Antibody Fv variants against a Phenylobacterium RelE/ParE family toxin

The target was a RelE/ParE family toxin from a type II toxin-antitoxin system of Phenylobacterium. Its site was a mostly helical surface, with a hydrophobic centre bordered by charged residues.

Target sequence: MTRSVRRSAAAEQDLTDIWVTIAKDRPLVADRVLTALLEAEDRLADHPQLGRLRPELPGQLRSWSVAPFVIFYRVLEDQILVIRVLHGARDLGDALPASDGE

Starting Fv: VH: QVQLVQSGAEVKKPGASVKVSCKAFGYTENQPFSHWVRQAPGQGLEWVGWISLDSGNTKYAQKFQGRVTMTRDTSISTAYMELSRLRSDDTAVYYCARIDTSPGLAFGSWGQGTMVTVSS VL: DIQMTQSPSSVSASVGDRVTIACQASQYISNYVNWYQQRPGKAPQLLIYKVSNLHSGVPSRFSGSGSGTDFTLTINSLQPEDFATYYCQQETVTLSTFGGGTKLEIK

All structures and binding effects described here were computed, and none was measured. Binder residues carry H: or L: for the heavy or light chain, target residues have no prefix, and numbering is sequential along each chain.

At the start, H:F33, H:W50, H:L105 and L:V93 covered the hydrophobic centre around W19, L34 and L38. CDR-L3 hydrogen-bonded to R7, E12 and T16, and CDR-H2 to D31.

Trial 1. L:I29Y was predicted to make the binder more potent than the starting design. The isoleucine in CDR-L1 had only grazed Q13, whereas tyrosine lay against A9 and E12, probably because its ring reached farther along the helix. Elsewhere, H:N57 met T35, and H:L105 drew away from T16 and V20. This variant became the current lead.

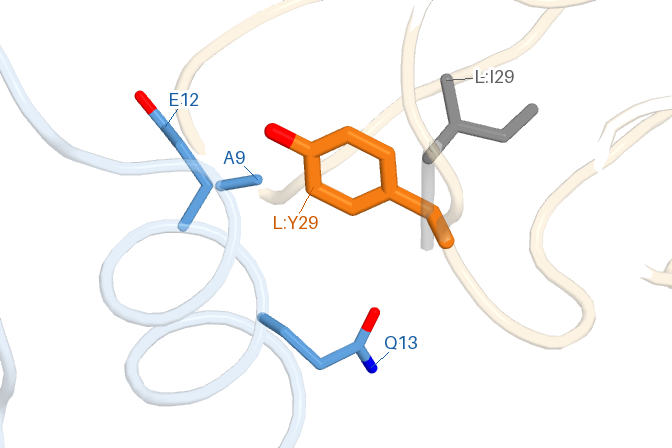
L:I29Y beside A9, E12 and Q13, with the old side chain gray, the new one orange and target residues blue. These views use one predicted model apiece and draw its polar contacts as dashes; the discussion ignores those that don't recur across predictions.

Trial 2. With H:P32H, the modelled interaction was essentially undisturbed. Proline in CDR-H1 had rested on D31, and histidine kept that contact while reaching L28. L:T92 lost its packing against E12, which may have offset the addition. The change was not kept.

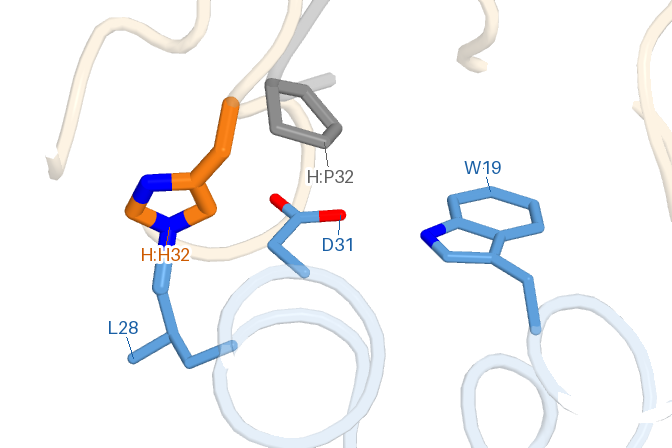
H:P32H with target residues W19, L28 and D31.

Trial 3. All told, the H:E29V/L:T92N variant was predicted to bind far more weakly than the current lead. H:E29 in CDR-H1 had scarcely reached L28, while L:T92 in CDR-L3 had both packed against and hydrogen-bonded to E12. The variant could not be placed reliably, so its contacts were unknown. Disruption at E12 was a plausible cause, but the two changes were not separated, and both were dropped.

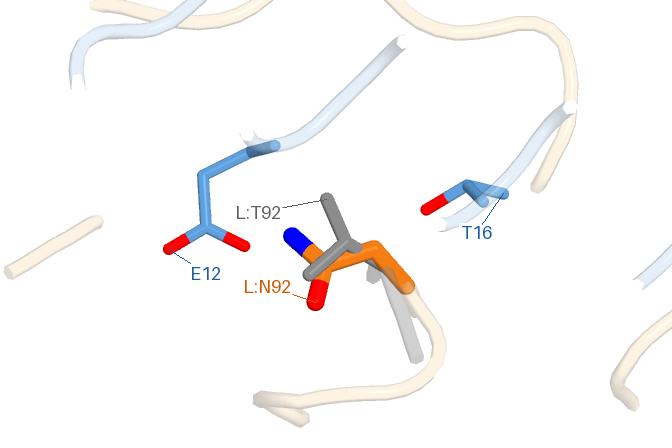
L:T92N with target residues E12 and T16.

Trial 4. Computed binding under H:E29Y/H:N57K was improved. In CDR-H2, asparagine had touched only T35; lysine stretched along T35, L38 and E39 and formed a salt bridge with D42. A long aliphatic stem with a positive tip seemed well matched to this acidic edge. H:Y29 made no stable contact in place of glutamate's faint one with L28, although removing a negative charge could also have helped. Both changes entered the current lead.

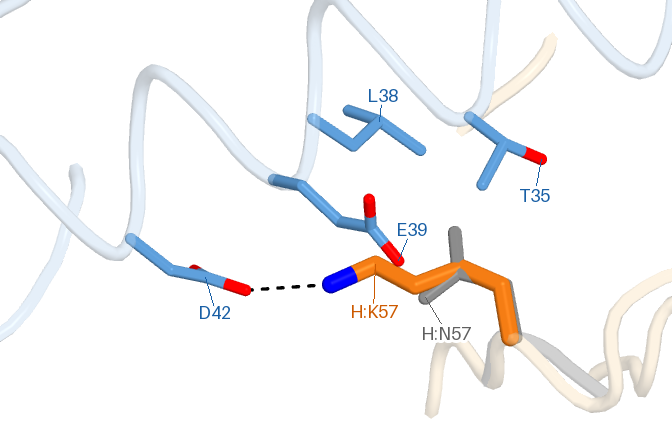
H:N57K with target residues T35, L38, E39 and D42.

Trial 5. H:S52E/L:Y32N was predicted to render the binder far less potent. The CDR-H2 serine had hydrogen-bonded to D31, and the CDR-L1 tyrosine had covered T16 and V20. No trustworthy arrangement of the new complex emerged. Glutamate might have repelled D31, and asparagine might have been too small and polar to replace the ring. Neither change was retained.

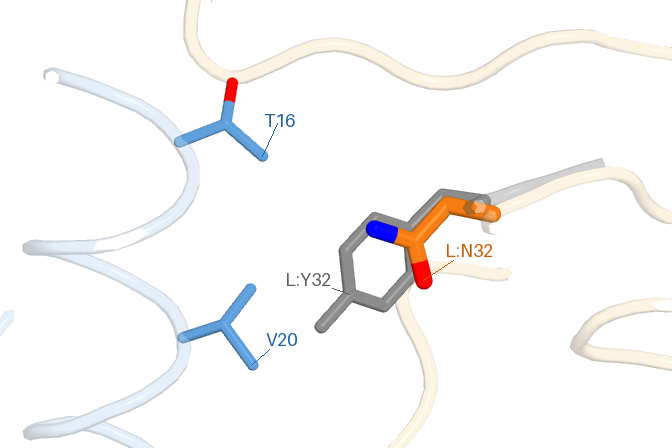
L:Y32N with target residues T16 and V20, the variant superimposed on the earlier design's pose.

Trial 6. Due to L:T94A, the modelled interaction was undermined. This CDR-L3 threonine had leaned on R7 and hydrogen-bonded to E12, while alanine hardly reached either. L:T92 also lost its packing against E12. The missing hydroxyl and smaller size probably explained the decline, and threonine stayed.

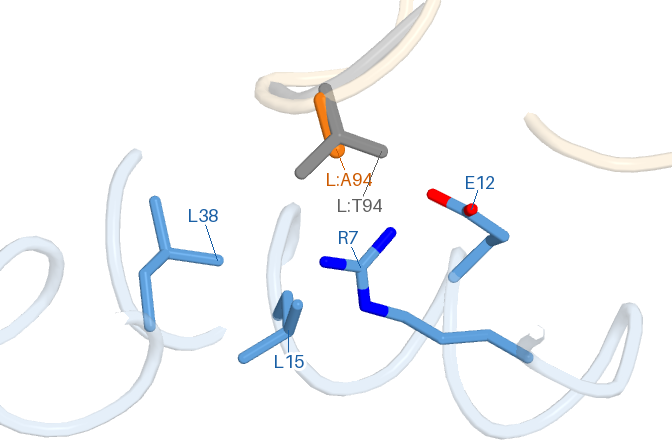
L:T94A with target residues R7, E12, L15 and L38.

Trial 7. Overall, the H:S52L/L:V93T variant was expected to bind much like the current lead. Leucine exchanged serine's hydrogen bond to D31 for packing, while H:S55 and the H:D54 backbone picked up hydrogen bonds to D31 and H:F33 lost contact with it. In CDR-L3, threonine kept valine's backbone bond to T16 and its packing against T16, W19 and L34, but not L15. Compensation by neighbours and threonine's similar branched shape may have explained the tolerance. The pair was set aside.

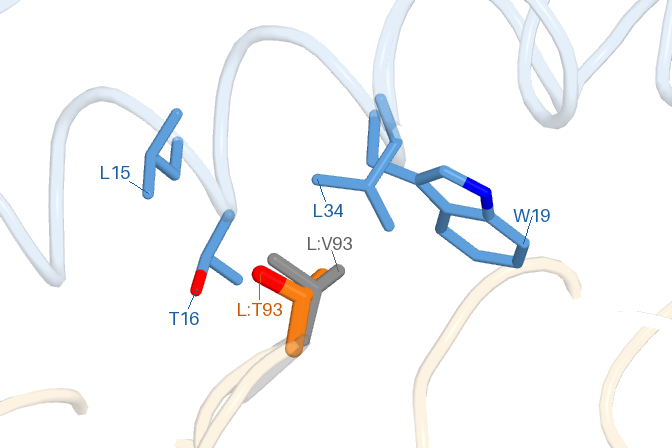
L:V93T with target residues L15, T16, W19 and L34.

Trial 8. Predicted binding under L:Y28I was preserved. The CDR-L1 tyrosine had merely brushed A9 and Q13, and isoleucine brushed only A9, suggesting that little depended on this peripheral side chain. The current lead stood.

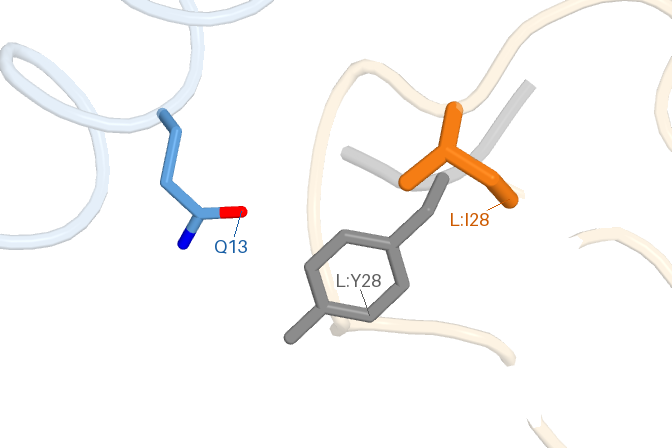
L:Y28I with target residue Q13.

Trial 9. H:P32I left the binder about equally potent in the predictions. Isoleucine retained proline's contact with D31 and added P27 and L28. As with histidine, covering more of this edge brought no evident benefit, and proline remained.

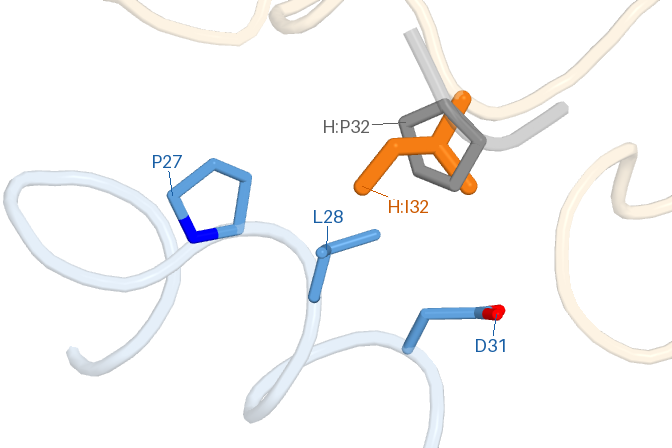
H:P32I with target residues P27, L28 and D31.

Trial 10. Due to L:E91M, the computed interaction was reinforced. Neither side chain at this CDR-L3 position made a lasting target contact, so contacts did not explain the result. Methionine may have supported the loop better, or removed an unfavourable charge near an acidic surface. The change joined the current lead.

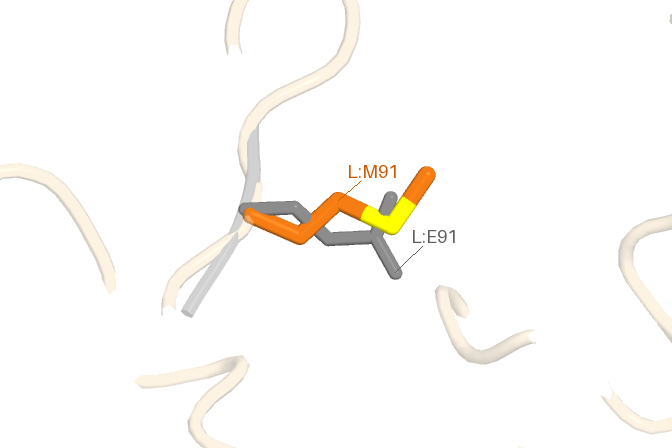
Close-up of L:E91M, with no target residue near enough to be drawn.

Trial 11. All told, the H:Y29N variant was predicted to bind about as well as the current lead. Tyrosine had skimmed L28, and asparagine skimmed P27 instead. The aromatic ring therefore seemed dispensable here, but the change was not adopted.

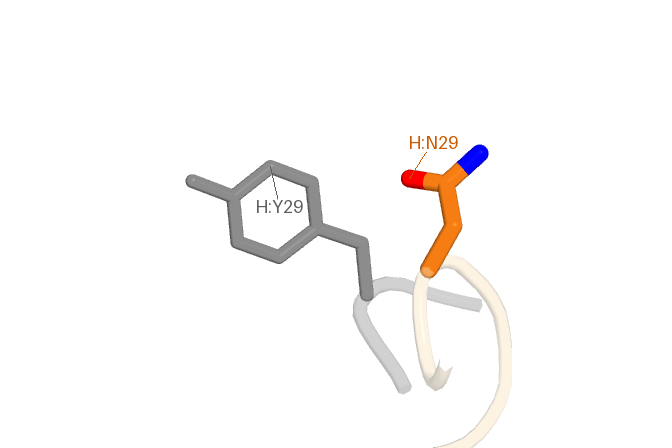
Close-up of H:Y29N, with no target residue within drawing range.

Trial 12. Modelled binding under H:D54Y/L:Y29N was preserved. In CDR-H2, aspartate had touched L28 and formed a salt bridge with R32, but sat near the like charge of D31. Tyrosine shed both charge interactions and packed against L28 and D31. L:N29 kept the contact with A9 but not E12. Elsewhere, H:Y29 replaced H:N30 against P27, H:P32 left D31, and L:Q27 left A9. Gains and losses may have cancelled, and the current lead was unchanged.

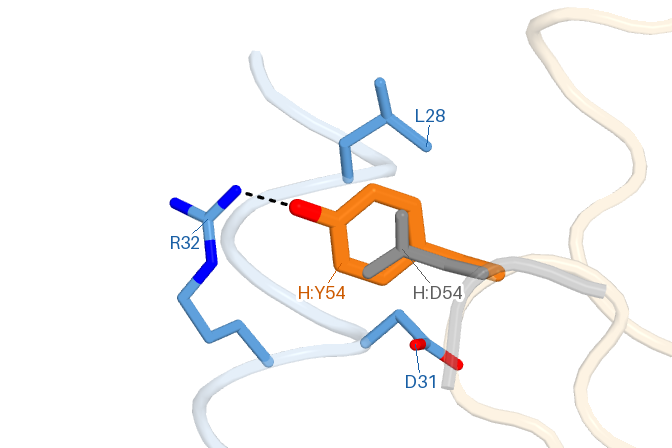
H:D54Y with target residues L28, D31 and R32.

Trial 13. L:T94G was predicted to make the binder less potent. Threonine had hydrogen-bonded to both R7 and E12 in the current lead, whereas glycine only grazed E12. H:K59 also lost contact with L38. Together with the alanine result, this suggested that threonine's bonds to the charged pair mattered, and glycine was discarded.

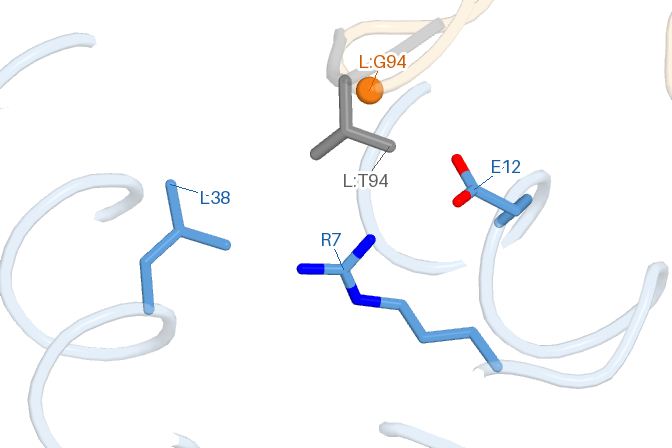
L:T94G with target residues R7, E12 and L38.

Trial 14. With L:Y28F, the computed interaction was largely undisturbed. Phenylalanine settled against Q13, which tyrosine had scarcely reached, and H:Y29 again displaced H:N30 at P27. Like isoleucine, it pointed to a tolerant position and was not carried forward.

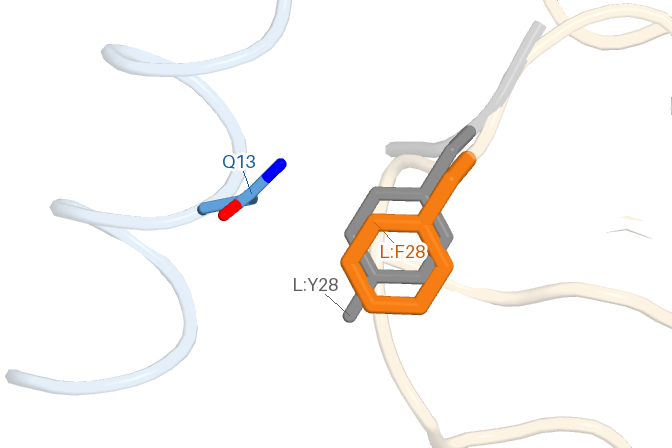
L:Y28F with target residue Q13.

Trial 15. On balance, the H:D54R/L:Y32L variant was predicted to bind more weakly. Arginine packed against L28 and D31, trading aspartate's salt bridge with R32 for one with D31. Leucine kept tyrosine's contact with T16 but lost V20, and L:Q27 left A9. Reduced cover of V20, or a positive charge near R32, could have outweighed the new pairing, but neither change was tested alone. Both were dropped.

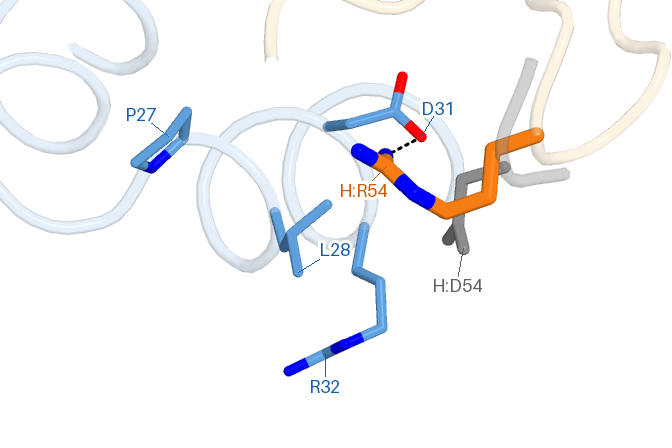
H:D54R with target residues P27, L28, D31 and R32.

The best design in the series was the lead from trial 10, carrying H:E29Y/H:N57K/L:I29Y/L:E91M. Its predicted binding was far better than that of the start.

Final Fv: VH: QVQLVQSGAEVKKPGASVKVSCKAFGYTYNQPFSHWVRQAPGQGLEWVGWISLDSGKTKYAQKFQGRVTMTRDTSISTAYMELSRLRSDDTAVYYCARIDTSPGLAFGSWGQGTMVTVSS VL: DIQMTQSPSSVSASVGDRVTIACQASQYYSNYVNWYQQRPGKAPQLLIYKVSNLHSGVPSRFSGSGSGTDFTLTINSLQPEDFATYYCQQMTVTLSTFGGGTKLEIK

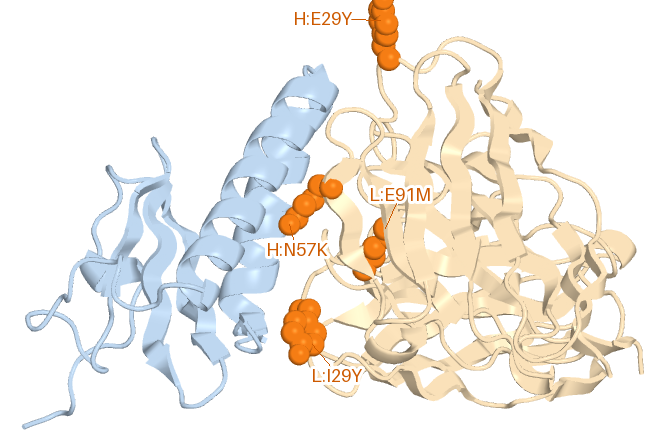
The final complex, with the target pale blue, the binder pale orange and side chains that differ from the start as orange spheres.

For this target, the predictions favoured hydrophobic cover of W19, L34 and L38, supplied by H:F33, H:W50, H:L105 and L:V93, although only the last was varied. Around that centre, they favoured a hydrogen-bonding threonine at L:94 facing R7 and E12, tyrosine at L:29 against A9 and E12, and methionine over glutamate at L:91. Paired changes gave less direct support for a long positive side chain at H:57 reaching D42, an aromatic ring at L:32 over T16 and V20, and threonine at L:92 beside E12.

H:32 and L:28 tolerated substitution, but extra contact there brought no predicted gain, and H:29 did not need its ring. The predictions argued against shrinking L:94 and, more tentatively, against removing the L:32 ring, disturbing L:92 or placing an acid at H:52 next to D31.